Engineer: The target is a YafQ family toxin from a type II toxin-antitoxin system.

Target sequence: MTYTVHTTSKFERDIKRCKKRHLDINLLLETVEILKNTGSLPSQYHPHKLSGKYAGLWECHIQGDWLLIWSQDDTELILLFTDIGTHSDLF

Starting binder: QQSRYAREAIERLERTEVGRQVYAKYEELVVRFLSENGARLLAEVPEDDDDDFEQKVLIGVLQAQ

Predicted complex (target, then binder):
Amino acid sequence: MTYTVHTTSKFERDIKRCKKRHLDINLLLETVEILKNTGSLPSQYHPHKLSGKYAGLWECHIQGDWLLIWSQDDTELILLFTDIGTHSDLF
Amino acid sequence: QQSRYAREAIERLERTEVGRQVYAKYEELVVRFLSENGARLLAEVPEDDDDDFEQKVLIGVLQAQ
Repeated sequence: MTYTVHTTSKFERDIKRCKKRHLDINLLLETVEILKNTGSLPSQYHPHKLSGKYAGLWECHIQGDWLLIWSQDDTELILLFTDIGTHSDLF
Repeated sequence: QQSRYAREAIERLERTEVGRQVYAKYEELVVRFLSENGARLLAEVPEDDDDDFEQKVLIGVLQAQ
């Protein structure tokens, strides 16, 4: 089963910042590929649901302290990527 | 497989290090995306703004996976 991937304007701005700070873009593309194809991530990414003001969104670790945040609709098969950055950037 | 515009768009993507890395790893997706979108992106993105061209290709490949 294959998810449709969407991005927000915030995510696209975050990408520009992450490239300047040496995030390996190919690791991001690999993470998104896994999510798109399976709807889940291997445990080394530490995927988990967020709580509080981000309740209902997912988070994982791409590389070091780089975090990826998205919403996932398993009925419509939609992934919406909303944020990427370090913990300091996002929290 | 398309026109000279797809090849021209790939050459332009390869002007940046990130563009080269993405093309090297995701060649088939990049070729497919630029066969469909290369002429439009070449027309839209000013010739001297390689970072914007790279970003647009990156987001397009992300969504097309």

All structures and binding effects here are computed rather than measured.

True or false: L58→M with Q63→R boosts the binder's affinity.

Analyst: False; predicted affinity goes down. In the binder's fourth helix, L58 rests against target I25 and L29, and Q63 hydrogen-bonds to target T7. The variant has no reliable pose, and neither mutation can be blamed alone.

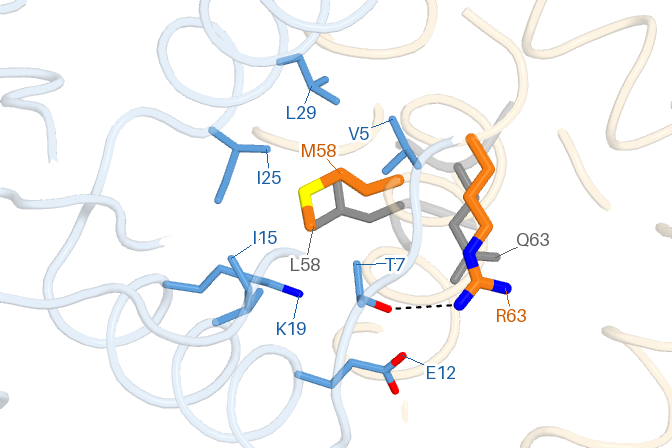
L58→M and Q63→R near target T7, I25 and L29, with old side chains gray, new ones orange and target residues blue. Dashes in these pictures mark polar contacts in a single prediction; the text counts only contacts that most of the models share.

Engineer: Does E54→A compromise binding relative to the start?

Analyst: Yes, modelled binding suffers. Alanine cannot keep the glutamate's salt bridge to target K19. Other contacts come and go, but losing that charge pair is the likely cost.

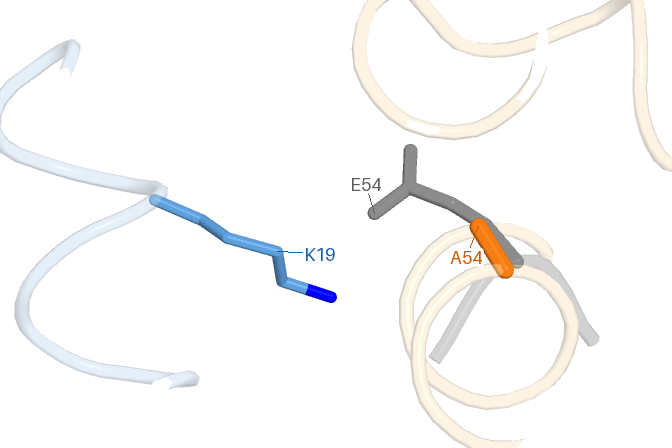
E54→A beside target K19.

Engineer: Should we consider I59→S with Q63→M a downgrade?

Analyst: Yes, a large predicted downgrade, with no dependable pose. Serine may be too small to replace I59 against target E12, and methionine lacks the amide Q63 offers target T7. Either could matter.

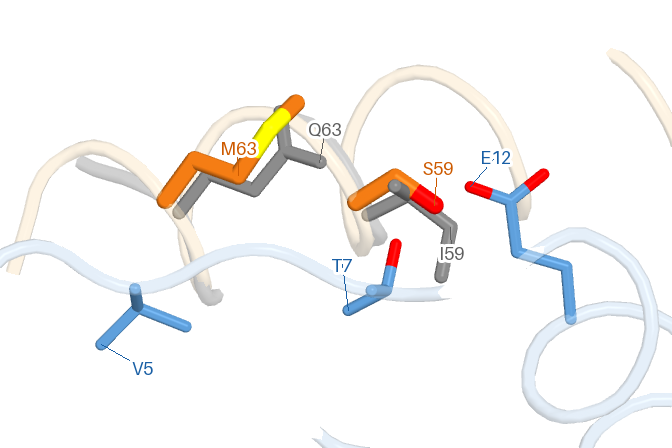
I59→S and Q63→M with target V5, T7 and E12.

Engineer: True or false: Q55→L with V61→L raises affinity.

Analyst: False; computed affinity stays about level. Binder position 55 trades hydrogen bonds to target K19 and the E12 backbone for packing on target I15, perhaps an even exchange. Position 61 only grazes target L29 either way. The start remains the current lead.

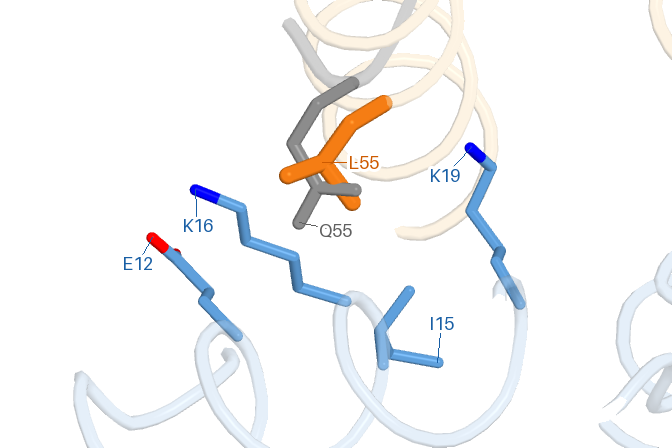
Q55→L among target E12, I15, K16 and K19.

Engineer: Does Q63→K compromise binding?

Analyst: No, it's a predicted improvement and becomes the current lead. The hydrogen bond to target T7 gives way to packing against it, and a backbone hydrogen bond to target K36 appears. Lysine's long stem may suit this strand while its charged tip stays hydrated.

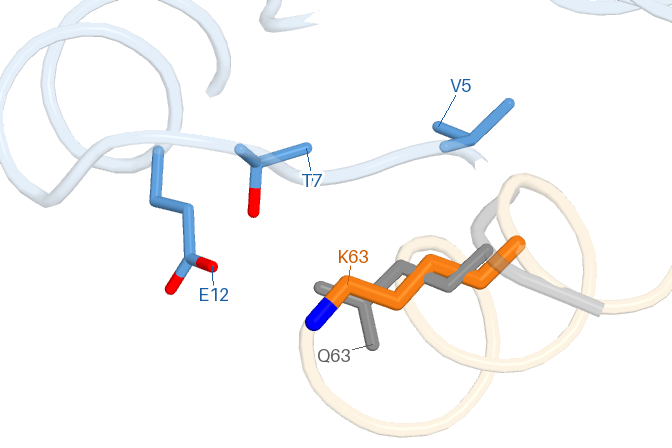
Q63→K near target V5, T7 and E12.

Engineer: Is V22→M a downgrade from the current lead?

Analyst: Yes, it is predicted to be. In the binder's second helix, valine sits against target L29, whereas methionine only brushes target N26 and L29. Backbone hydrogen bonds to target N26, L29 and K36 also disappear, suggesting that the longer side chain unsettles the fit.

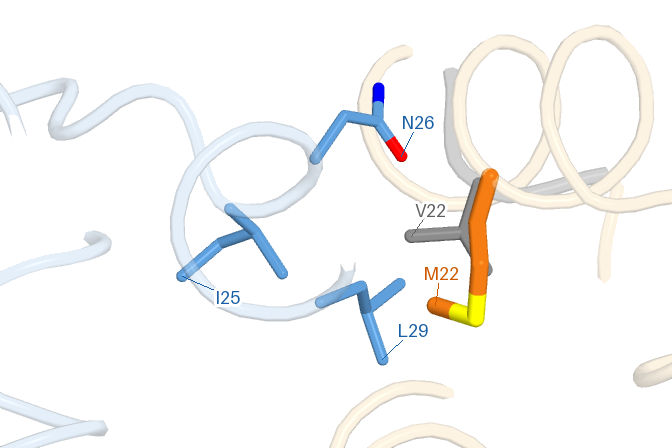
V22→M beside target I25, N26 and L29.

Engineer: True or false: Y26→M strengthens binding.

Analyst: False; expected affinity is about the same, so tyrosine stays. It lies against target N26 and L29 and hydrogen-bonds to the target E30 backbone, while methionine hardly reaches L29. Those tyrosine contacts apparently bring little net benefit.

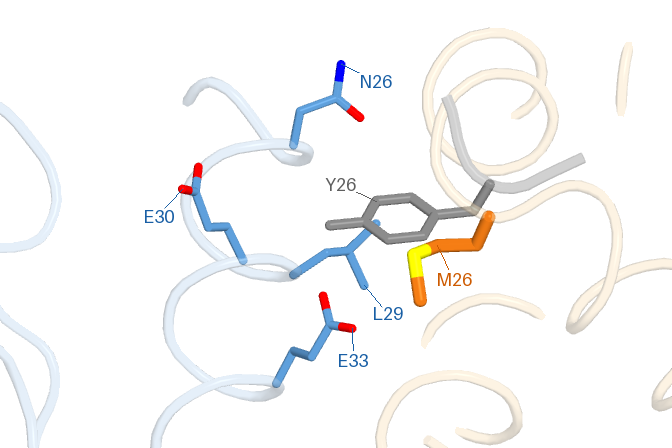
Y26→M with target N26, L29, E30 and E33.

Engineer: Does I59→K with L62→F hurt binding?

Analyst: Yes, severely in the prediction, and the binder cannot be placed with confidence. Its I59 contacts target E12, and its L62 nestles among target F11, L28, L29 and V32. A ring might crowd that hydrophobic patch, or lysine might pack poorly; this variant cannot separate the two.

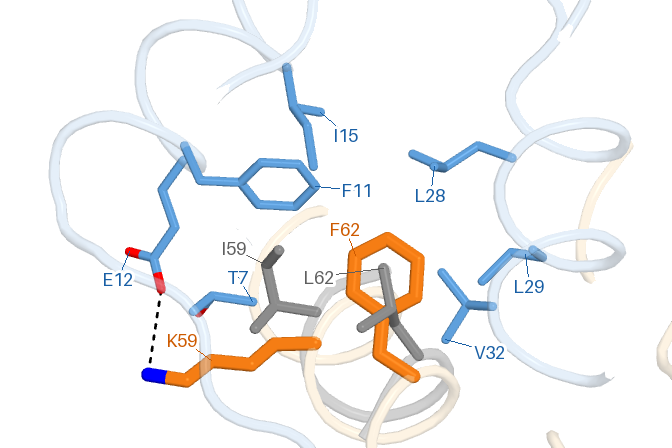
I59→K and L62→F near target F11, E12, L28, L29 and V32.

Engineer: Would I59→R alone count as a downgrade?

Analyst: Yes, a steep computed drop, again without a trustworthy pose. Arginine near target E12 sounds like a salt bridge, but glutamate also has a nonpolar stem. Isoleucine's compact packing probably matters more here than opposite charge.

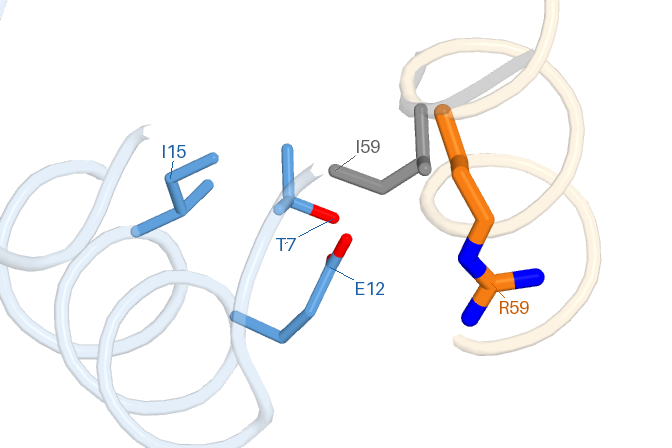
I59→R with target T7, E12 and I15.

Engineer: True or false: K63→L boosts affinity.

Analyst: False; predicted affinity falls sharply. Leucine lies against target V5 and H6, giving up the packing on target T7 and the backbone hydrogen bond to target K36. A branched, wholly nonpolar side chain seems a poor substitute for lysine here.

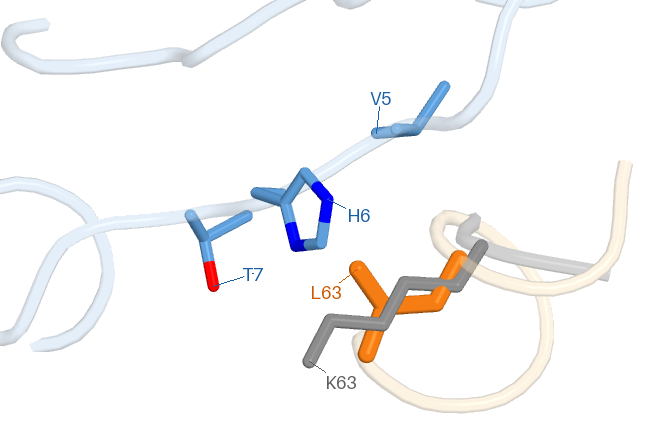
K63→L beside target V5, H6 and T7.

Engineer: Does A64→Q compromise binding?

Analyst: No, it roughly matches the current lead in the model, and isn't kept. Either residue makes a backbone hydrogen bond to target K36, and the contact shifts elsewhere seem to balance out.

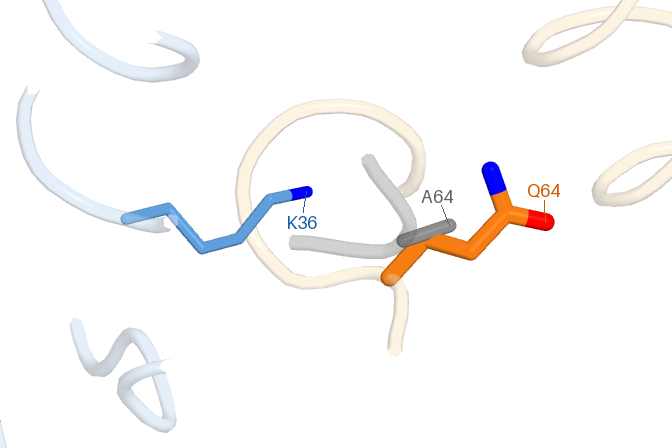
A64→Q next to target K36.

Engineer: Should K25→R with L58→I be considered a step down?

Analyst: No, a predicted step up, and both carry forward. Binder R25 keeps the packing on target N26 but lacks the salt bridge to target E30. Binder I58 keeps target I25 but leaves L29. These losses don't explain the gain, and neither mutation is isolated.

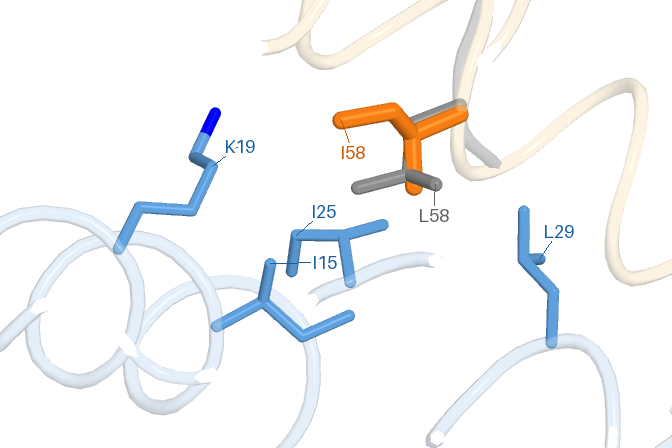
L58→I among target I15, K19, I25 and L29.

Engineer: True or false: A64→F improves affinity.

Analyst: True, computed affinity goes up, and F64 joins the current lead. Its backbone hydrogen bond to target K36 persists while neighbouring binder residues lose contacts, so the reason is unclear.

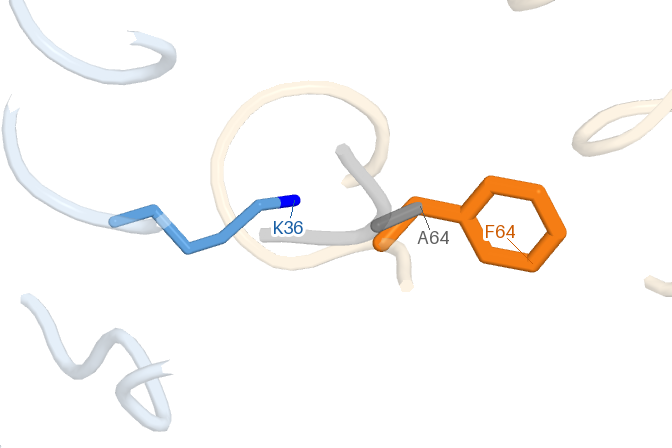
A64→F next to target K36.

Engineer: Does V22→S with L62→V weaken binding?

Analyst: Yes, modelled binding is far weaker, with no convincing pose. Binder V22 covers target I25 and L29, and binder L62 meets target L29 and V32. Shrinking both, and making one polar, probably leaves this hydrophobic surface poorly covered, though their shares are unknown.

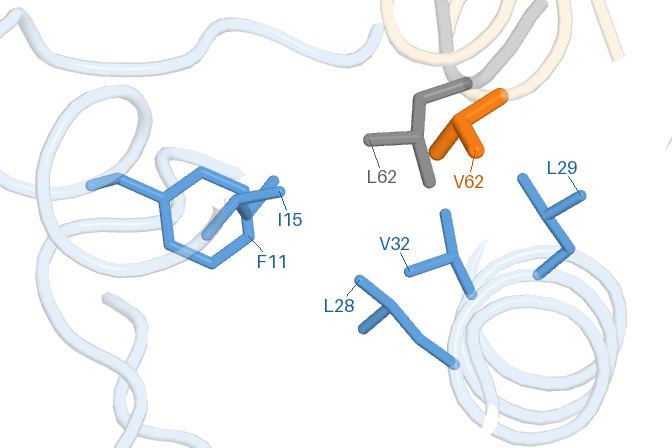
L62→V, laid onto the earlier design's pose, with target F11, L28, L29 and V32.

Engineer: Is E8→I a downgrade?

Analyst: No, essentially a lateral move in the prediction, so E8 stays. Neither residue at this spot in the binder's first helix makes lasting contact with the target.

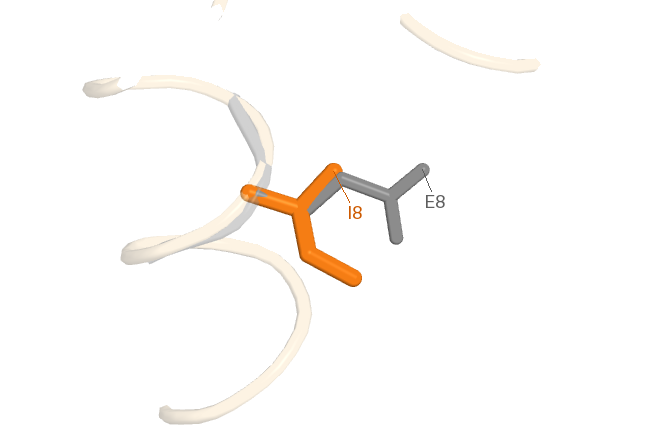
E8→I, with no target residue close enough to show.

Engineer: True or false: Y26→N tightens binding.

Analyst: True, predicted affinity rises, and the mutation is kept. In this binder loop, tyrosine's packing and its bonds to the target backbone give way to a hydrogen bond with target N26. Binder V61, L62 and K63 regain contacts with target L29, F11 and K36 respectively, though binder V22 leaves target L29. A small polar residue may let the fourth helix settle better.

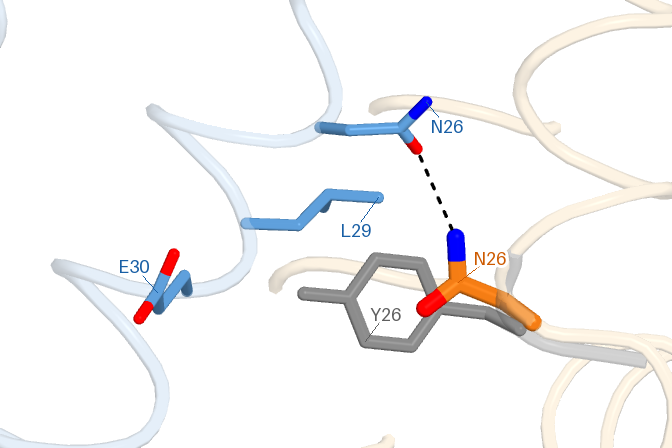
Y26→N with target N26, L29 and E30.

Engineer: Does S35→N with V61→L compromise binding?

Analyst: No, it's a computed improvement, and both are retained. Binder position 35 has no stable target contact before or after. Binder L61 still meets target L29, and it and L62 gain backbone hydrogen bonds to target K36 as K63 loses its own. Binder V18 and V22 also pick up packing on target K19 and L29. The contacts point toward L61, but it is never tested alone, and alongside Q55→L it brings no gain.

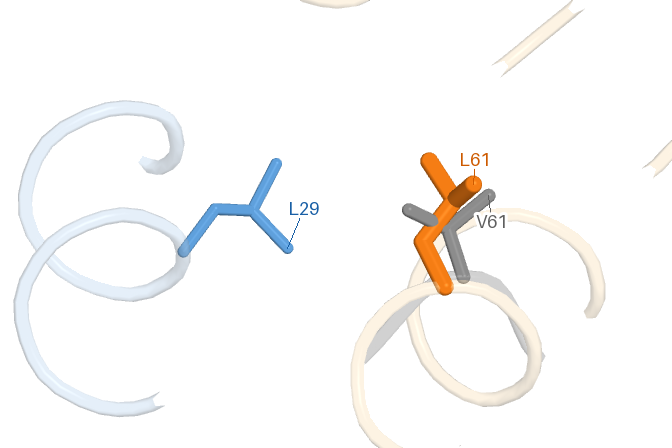
V61→L beside target L29.

Engineer: Should we regard V18→A with Q65→Y as a downgrade?

Analyst: Yes, a large one by prediction. Alanine loses valine's packing against target K19 and I25, while tyrosine merely skims target T2 and K36. Binder L61 also loses its backbone bond to K36. The missing packing is a plausible cause, but tyrosine may contribute.

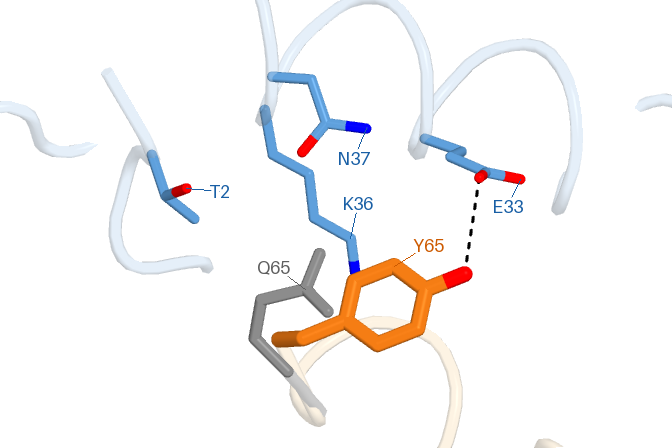
Q65→Y near target T2, E33, K36 and N37.

Engineer: True or false: I58→W boosts affinity.

Analyst: False; expected affinity drops steeply. Tryptophan keeps target I25 and also reaches I15 and K19. However, binder V18 and Q55 lose their contacts with target K19, and binder L61 loses its bond to target K36. The bulky ring appears to gain contact at its neighbours' expense.

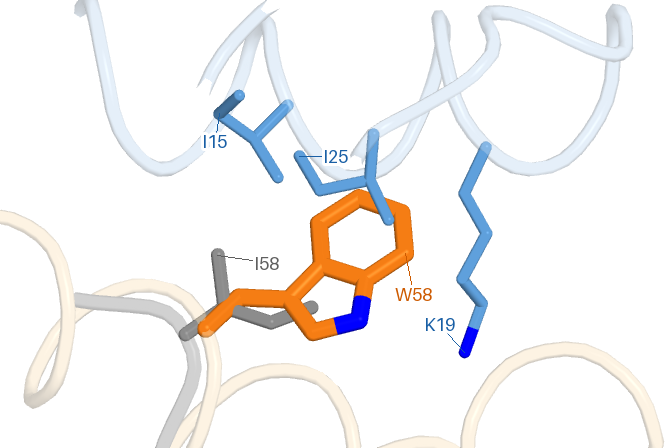
I58→W among target I15, K19 and I25.

Engineer: Which design comes out best overall?

Analyst: The one carrying K25→R, Y26→N, S35→N, L58→I, V61→L, Q63→K and A64→F. It is predicted to bind far better than the start, with a confidently modelled interface.

Final binder: QQSRYAREAIERLERTEVGRQVYARNEELVVRFLNENGARLLAEVPEDDDDDFEQKVIIGLLKFQ

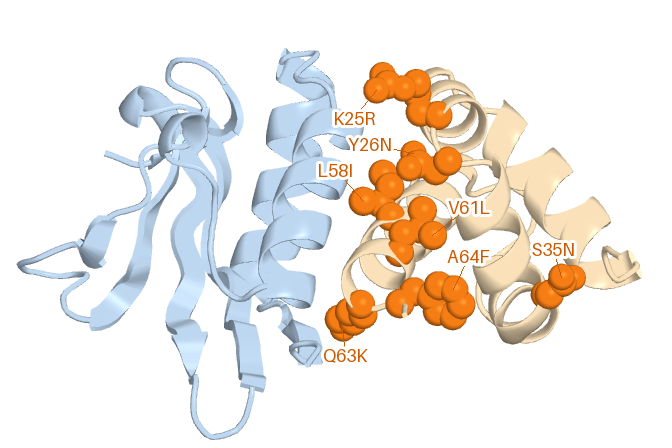
The final complex, with the target pale blue, the binder pale orange and side chains that differ from the start as orange spheres.

Engineer: What does this target want from a binder?

Analyst: The predictions favor medium-sized aliphatic side chains over the target's helical patch of F11, I25, L28, L29 and V32, supplied by binder V18, V22, I58, L61 and L62. They also favor isoleucine at binder position 59, against target E12.

Around that core, they favor polar partners: binder E54 for a salt bridge to target K19, binder N26 for a hydrogen bond to target N26, and lysine at binder 63 beside the target's strand. Binder Q55 hydrogen-bonds to target E12 and K19, though it may be replaceable. Target K36 is held through backbone hydrogen bonds near the binder's C terminus, where phenylalanine is preferred at 64.

On the binder, they argue against removing the acid at 54, or placing methionine at 22, tryptophan at 58, a positive charge at 59 or leucine at 63. Shrinking positions 18, 22, 59 or 62 also looks risky, although that evidence comes only from paired mutations.